Target, a PfkB family carbohydrate kinase from Legionella: MTKIICLGGITVDRKLTPTHQLQLGTSNPVAALSTFGGVAHNVAKNLALLTNNIQLCSVVGDDPEGIDIQKHLKSLGIAIKNILTIPQQKTAHYDVLLDHEGELYIALADMEILSIYLFRNLLNPGKNGLMGILYFWIPIYQSLLLSMP

Starting antibody Fv, numbered sequentially along each chain: VH: EVQLQESGPSLVKPSQTLSLTCSVTGDSVTNGEWSWIRKFPGNKLEYMGYIDQDGDTYYHPSLKSRISITRDTSKNQHYLQLSSVTTEDTATYYCANLHKGYWGEGTLVTVSA VL: DIVLTQSPATLSVTPGDSVSLSCRASQSVSESLHWYQQKSHESPRLLIKYANVLASGIPSRFSGSGSGTDFTLSINSVETEDFGMYFCQQLYSDARTFGGGTKLEIK

A model of the two together, with the target as the first chain:
């Protein structure tokens, strides 16, 4: 019986699609699509479709998005006891603005919660998480882990 | 191959406790969430509750005063107890893992004097 | 509890027809919605998991779509073995709920 632990970020990804050519310095109407993302999340979601005993270790804010992420993960059968809710912080998010032809115009990221708090919480991934564990790293978390004091 | 099998009495008298066993083969009851669901005459399905990988339980509020879900990891079984039954508890009872789509064959339990 | 409303209640079709079955949730369940087939005196058979993922061993003529509150099960070119009851089930909430079902029957 093998427990798989995915370590890394969960993000709220928002794709903003304008109906006309973007104009700087003014409001631009868009259609918004929100999804949950992050490499560690995406790996855990896909593993949960194929096998059981999946755990995700990450951090979320104390905002509505953080609550929704935890419901989402639990509904996939992913153990969430090592998802920490950080007070007075926003859940990591990533906003992509497309141009009217559907090409990437600009991406805006707020990943500070992951940079600051994920490192502090990697030392305790769960009481049974160390035996038979498979870890997944992403570039941001890999860099953070390698720079640990 | 994962298989779930319900077992227990097919007839229970009012006011007694209904006790059912779910035997799991091909997976461990410590992996994931294991649920009980019942299907009433007329095809209405009702979710009853679960026991999760850590042994923590959830009971639907409508049943919370009467329901208990437990497990025995050495036998790889989980159990439903429903106390103070009435004829309205007559149903086909299923055990399941809803995340993986595993369902038992179901067992009809009739509550009658 | 989150109410799942299925429509139509009954759908009469000829083999070879393509059909769509609807499930509407009273509040968002994200993508945490399963579709089942259940024939008389059998246990539920998982068809579609998490709104749009085809379950193992299920023919590709079945597909699912939707998220949030509106979900659709599609059967492309119904076969005689497909007649029976279909229901949706949400697992977004711990208080899991089931739809009332759609009966797919031969015209």
């Amino acid at each position: 019986m093998t427990k798989i632990i995915c370590l890394g970020g969960i993000t709220v990804d928002r794709k903003l699609t304008p109906t006309h050519q973007l104009q700087l310095g003014t409001s631009n109407p868009v259609a918004a699509l929100s999804t949950f993302g992050g490499v560690a999340h995406n790996v855990a979601k896909n593993l949960a479709l194929l096998t059981n005993n999946i755990q995700l270790c990450s951090v979320v804010g104390d905002d509505p998005e953080g609550i929704d992420i935890q419901k989402h993960l639990k509904s996939l059968g992913i153990a969430i006891k090592n998802i920490l809710t950080i007070p007075q912080q926003k859940t990591a998010h990533y906003d992509v603005l497309l141009d009217h032809e559907g090409e990437l115009y600009i991406a805006l990221a707020d990943m500070e919660i992951l940079s600051i708090y994920l490192f502090r919480n990697l030392l305790n991934p769960g009481k049974n998480g160390l035996m038979g564990i498979l870890y997944f790293w992403i570039p941001i978390y890999q860099s953070l882990l390698l720079s640990m004091p | 191959e994962v298989q779930l099998q319900e077992s227990g009495p097919s007839l229970v008298k009012p006011s007694q406790t209904l006790s059912l066993t779910c035997s799991v083969t091909g997976d461990s009851v410590t992996n994931g969430e294991w649920s009980w669901i019942r299907k009433f005459p007329g095809n209405k399905l009702e979710y009853m509750g679960y026991i999760d990988q850590d042994g923590d339980t959830y009971y639907h509020p409508s049943l919370k005063s009467r329901i208990s879900i437990t497990r025995d990891t050495s036998k790889n079984q989980h159990y439903l107890q429903l106390s103070s039954v009435t004829t309205e508890d007559t149903a086909t009872y299923y055990c399941a893992n809803l995340h993986k789509g595993y369902w038992g064959e179901g067992t009809l339990v009739t509550v009658s004097a | 509890d989150i109410v799942l409303t299925q429509s139509p209640a009954t759908l009469s079709v000829t083999p070879g027809d393509s059909v769509s079955l609807s499930c509407r949730a009273s509040q968002s369940v994200s993508e945490s919605l399963h579709w089942y087939q259940q024939k008389s005196h059998e246990s539920p058979r998982l068809l579609i998991k998490y709104a749009n993922v085809l379950a193992s061993g299920i023919p590709s003529r079945f597909s699912g779509s939707g998220s949030g509150t509106d979900f659709t099960l599609s059967i492309n070119s119904v076969e005689t073995e497909d007649f029976g009851m279909y229901f949706c089930q949400q697992l977004y909430s711990d208080a899991r709920t089931f739809g009332g079902g759609t009966k797919l029957e031969i015209k």

All structures and outcomes described here were predicted computationally, and none was measured.

## Trial 1: VH Glu33

VH glutamate 33, which formed a salt bridge with target Lys74, was mutated to tyrosine. The mutation improved predicted affinity, and the variant became the incumbent, the best design so far. Tyr33 packed against target Gly77 and VH Gln53 reached target Ala79, although VH Tyr50 lost its hydrogen bond to target Lys74 and VH His99 its packing on target Ser75. Glycine leaves the backbone exposed, and covering it with a ring may have been worth more than the salt bridge.

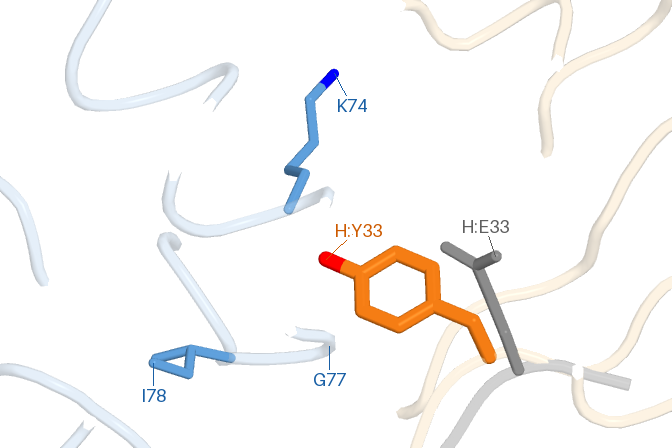
VH glutamate 33 (gray) to tyrosine (orange), with target Lys74, Gly77 and Ile78 in blue. Each close-up shows one of several predicted models, with close polar atoms joined by dashes; the text goes by what most predictions agree on, which may be fewer bonds.

## Trial 2: VL Tyr92

VL tyrosine 92, resting against target Lys71, was mutated to tryptophan. The variant was predicted to bind better and replaced the incumbent. Trp92 lay across target Asp68, Lys71 and His72, so the larger ring probably helped by covering more of that helix.

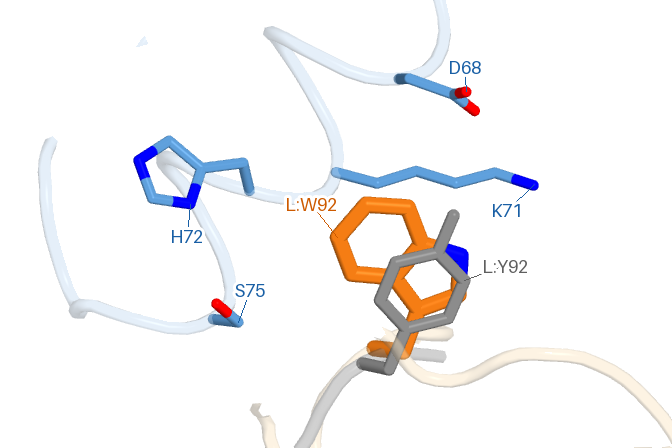
VL tyrosine 92 to tryptophan, with target Asp68, Lys71, His72 and Ser75.

## Trial 3: VH Tyr33 and VL Leu91

This trial combined VH tyrosine 33 to arginine with VL leucine 91 to methionine. The old residues touched target Gly77 and Ser75, respectively. The pair yielded a far looser predicted binder and was dropped. Met91 kept the Ser75 contact, while Arg33 left Gly77 and brought its positive charge close to target Lys74. Repulsion was a plausible cause, though methionine may have contributed.

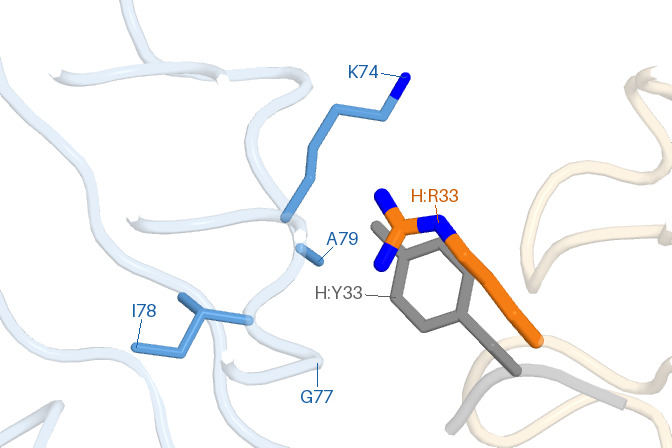
VH tyrosine 33 to arginine, with target Lys74, Gly77, Ile78 and Ala79.

## Trial 4: VH Tyr33

VH tyrosine 33, lying on target Gly77, was mutated to glutamine. With glutamine in place, the modelled binder underperformed the incumbent, so tyrosine stayed. Gln33 only grazed target Lys74, and VL Leu91 lost contact with target Ser75. Since glutamine is uncharged, the result suggested that the ring's packing mattered in itself.

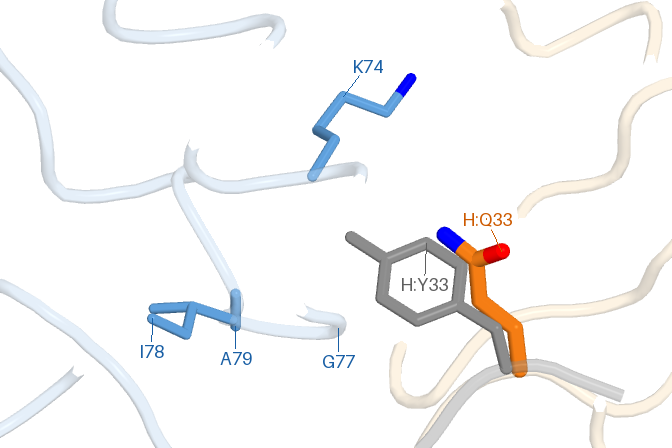
VH tyrosine 33 to glutamine, with target Lys74, Gly77, Ile78 and Ala79.

## Trial 5: VH Asp54

VH aspartate 54, in contact with target Lys81, was mutated to glutamate. This made predicted binding essentially no different, and the incumbent stood. Glu54 kept the contact and added a salt bridge to Lys81. The cost of desolvating and ordering flexible charged side chains may have cancelled the gain.

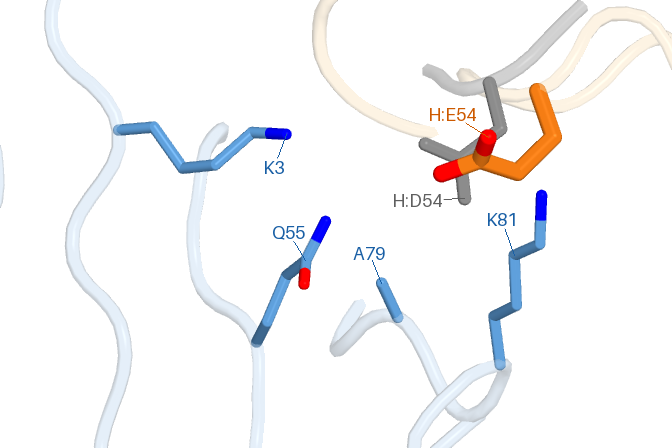
VH aspartate 54 to glutamate, with target Lys3, Gln55, Ala79 and Lys81.

## Trial 6: VH Asn31 and Lys100

The mutations were VH asparagine 31 to serine and VH lysine 100 to glutamine. Asn31 touched and hydrogen-bonded to target Asn53. Lys100 bonded to the backbone of target Ala48 and Thr51 and lay against target Thr51 and Asn52. The predicted verdict was improved binding, and both were carried forward.

Ser31 touched Asn53 without the hydrogen bond. Gln100 kept the backbone bonds and the Thr51 packing, and VH Tyr50 regained its bond to target Lys74. A neutral amide may have satisfied that backbone without the cost of burying a charge, but neither mutation was tested alone.

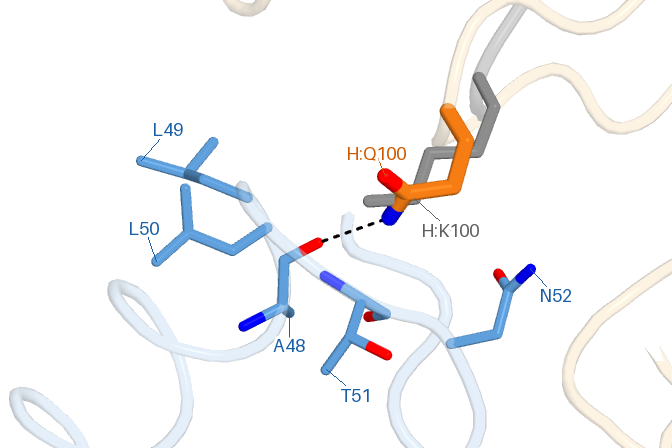
VH lysine 100 to glutamine, with target Ala48, Thr51, Asn52 and their neighbours.

## Trial 7: VL Tyr50

VL tyrosine 50 was mutated to leucine. The tyrosine contacted target Leu49, Ser75 and Leu76 and hydrogen-bonded to the Ser75 backbone. The mutation left predicted affinity about as it was and was not kept. VL Leu50 touched only Leu76, and VH His99 lost its bond to the backbone of target Gly77. The contacts did not explain why these losses were tolerated.

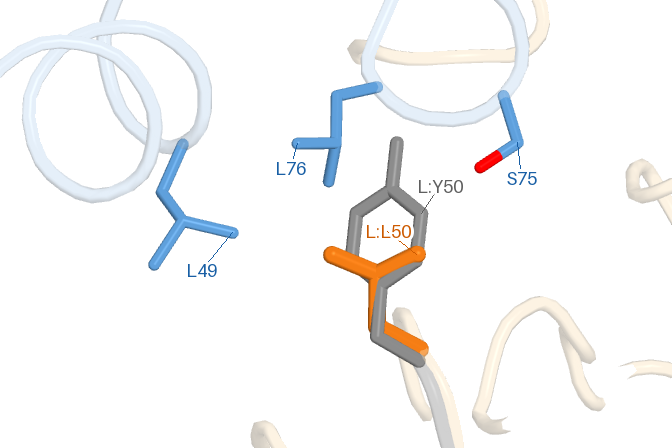
VL tyrosine 50 to leucine, with target Leu49, Ser75 and Leu76.

## Trial 8: VH Thr57 and His99

VH threonine 57 to isoleucine was paired with VH histidine 99 to proline. Thr57 had no lasting target contact. His99 bonded to the backbone of target Lys74, Ser75 and Gly77 and packed along target Ser75 to Gly77. The variant was predicted to bind better and became the incumbent.

Ile57 likewise made no lasting contact. Pro99 sat against target Leu76 and Gly77 without those hydrogen bonds, and VH Gln100 gained contact with target Asn52. Proline may have stiffened CDR-H3 in a suitable shape, although an indirect effect of Ile57 could not be excluded.

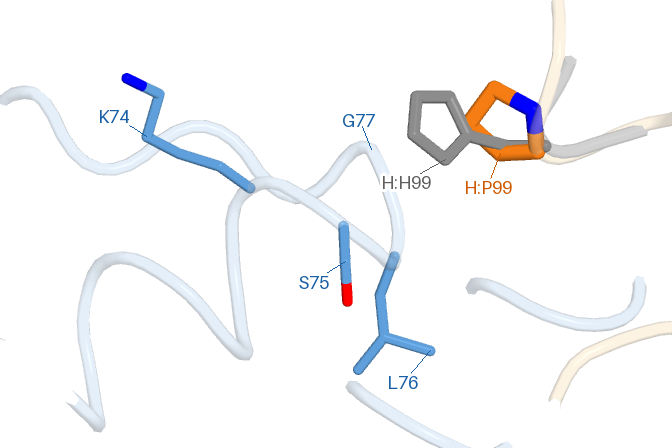
VH histidine 99 to proline, with target Lys74, Ser75, Leu76 and Gly77.

## Trial 9: VH Gly32

VH glycine 32, which only brushed target Asn52, was mutated to glutamine. This yielded a binder predicted to be roughly equivalent to the incumbent, so glycine remained. Gln32 hydrogen-bonded to Asn52 and packed against it and target Gly77, while VH Gln53 bonded to the Gly77 backbone. VH Gln100 lost its Asn52 contact, perhaps offsetting the gains.

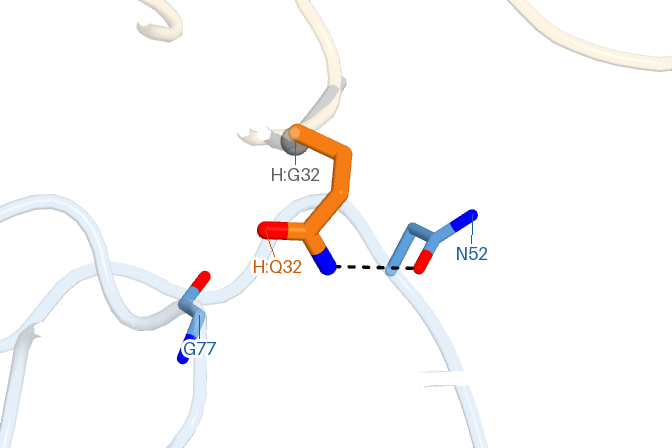
VH glycine 32 to glutamine, with target Asn52 and Gly77.

## Trial 10: VL Leu91

VL leucine 91, packed against target Ser75, was mutated to serine. With serine in place, the modelled binder fell far short of the incumbent and was discarded. Ser91 still touched Ser75 and bonded to its backbone, and other backbone hydrogen bonds appeared nearby. However, VH Tyr50 lost its bond to target Lys74, and VH Pro99 came off target Gly77. Leucine's nonpolar bulk may have supported the surrounding interface.

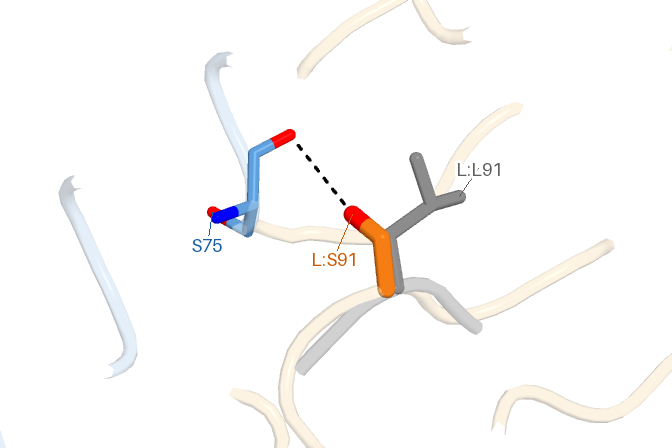
VL leucine 91 to serine, with target Ser75.

## Trial 11: VH Asp54 and VL Trp92

VH aspartate 54 to asparagine came with VL tryptophan 92 to tyrosine. Asp54 touched target Lys81, and Trp92 by then covered target Phe36, Asp68, Lys71 and His72. The pair made predicted binding much weaker and was rejected. Asn54 still touched Lys81, while Tyr92 bonded to Asp68 but packed only against Lys71. Trial 2 pointed to the smaller ring as part of the cause, and removing the negative charge near Lys81 may have added to it.

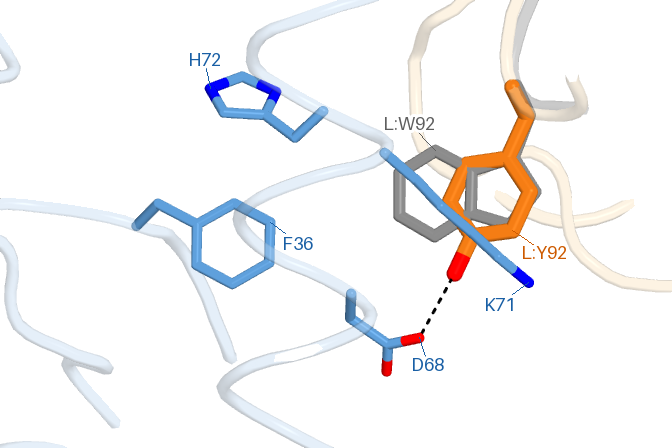
VL tryptophan 92 to tyrosine, with target Phe36, Asp68, Lys71 and His72.

## Trial 12: VL Ser32 and Trp92

The mutations were VL serine 32 to tyrosine and VL tryptophan 92 to tyrosine. Ser32 hydrogen-bonded to target Ser75, and Trp92 spanned target Phe36, Asp68, Lys71 and His72. The computed verdict was greatly worsened binding, so the incumbent held.

Tyr32 bonded to His72 and packed against target His72, Ser75 and Leu76, and polar contacts formed elsewhere. Yet Tyr92 retained only Lys71, and VL Leu91 lost Ser75. Losing tryptophan probably hurt again, and the bulky Tyr32 may have displaced Leu91.

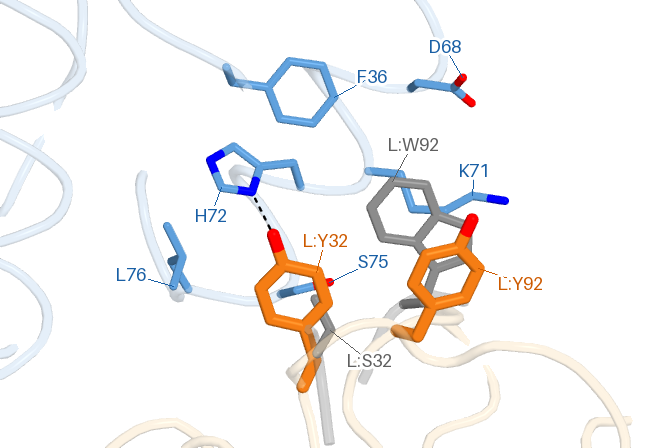
VL serine 32 to tyrosine and tryptophan 92 to tyrosine, with target Phe36, Asp68, Lys71, His72, Ser75 and Leu76.

## Trial 13: VH Tyr102

VH tyrosine 102, in only marginal contact with target Asn52, was mutated to asparagine. This weakened predicted affinity and was not kept. Asn102 made no persistent contact. VH Gln100 lost its hold on target Ala48 and Thr51 and bonded to Asn52 instead, suggesting that the tyrosine had helped position it.

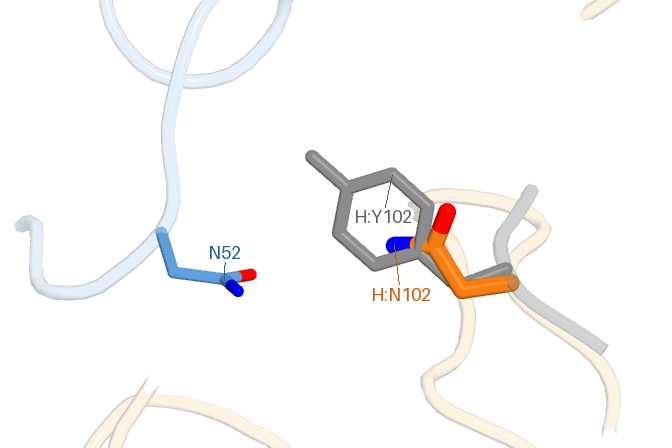
VH tyrosine 102 to asparagine, with target Asn52.

## Trial 14: VH Tyr33 and VL Leu91

VH tyrosine 33 to leucine was combined with VL leucine 91 to phenylalanine. Tyr33 lay against target Lys74 and Gly77, and Leu91 against target Ser75. The variant was predicted to bind far worse and was dropped. Leu33 shifted to Ser75 and Phe91 to target Leu76. VH Asp52 and Gln53 gained contacts, but VH Tyr50, Asp54 and Pro99 lost theirs with target Lys74, Lys81 and Gly77, respectively. The altered shapes seemed to rearrange the interface, though neither mutation could be blamed alone.

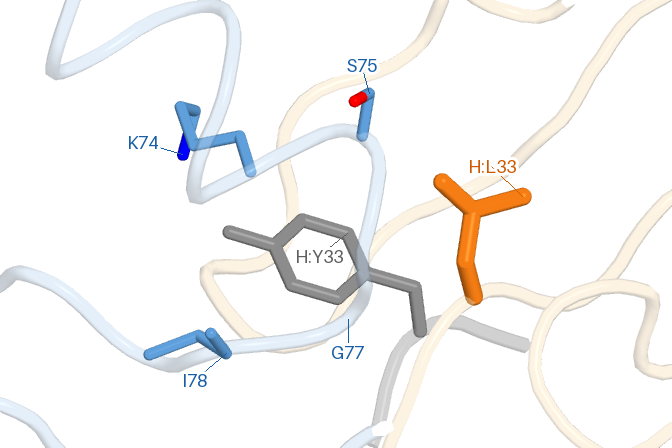
VH tyrosine 33 to leucine, with target Lys74, Ser75, Gly77 and Ile78.

## Final design and target preferences

The best design was the incumbent from trial 8, predicted to bind far better than the start and with a confidently modelled interface. It carried VH Ser31, Tyr33, Ile57, Pro99 and Gln100, plus VL Trp92.

Final sequence: VH: EVQLQESGPSLVKPSQTLSLTCSVTGDSVTSGYWSWIRKFPGNKLEYMGYIDQDGDIYYHPSLKSRISITRDTSKNQHYLQLSSVTTEDTATYYCANLPQGYWGEGTLVTVSA VL: DIVLTQSPATLSVTPGDSVSLSCRASQSVSESLHWYQQKSHESPRLLIKYANVLASGIPSRFSGSGSGTDFTLSINSVETEDFGMYFCQQLWSDARTFGGGTKLEIK

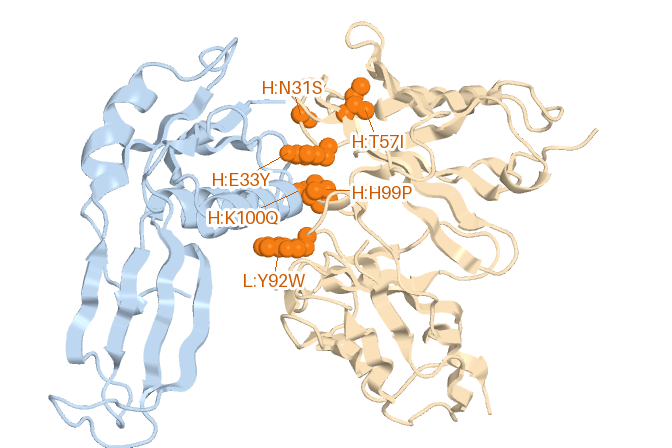
The final complex, with the target pale blue, the binder pale orange and side chains differing from the start as orange spheres.

The predictions favored broad aromatic packing around the target helix bearing Asp68 to Leu76 and the loop after it. The clearest evidence was for tryptophan at VL 92, across target Phe36, Asp68, Lys71 and His72, and tyrosine at VH 33, over target Lys74 and Gly77. They also favored keeping leucine at VL 91 against target Ser75, and tyrosine at VH 102 as a likely support for CDR-H3. Rigid proline at VH 99 and neutral, backbone-bonding glutamine at VH 100 were each favored as part of a pair.

VL 50 tolerated leucine, VH 54 glutamate and VH 32 glutamine, all without predicted benefit. The predictions argued against removing the rings at VH 33 or VH 102, shrinking VL 91 or VL 92 and, less certainly, placing a positive charge beside target Lys74. Extra hydrogen bonds and salt bridges did not reliably improve predicted binding, especially where existing packing was lost.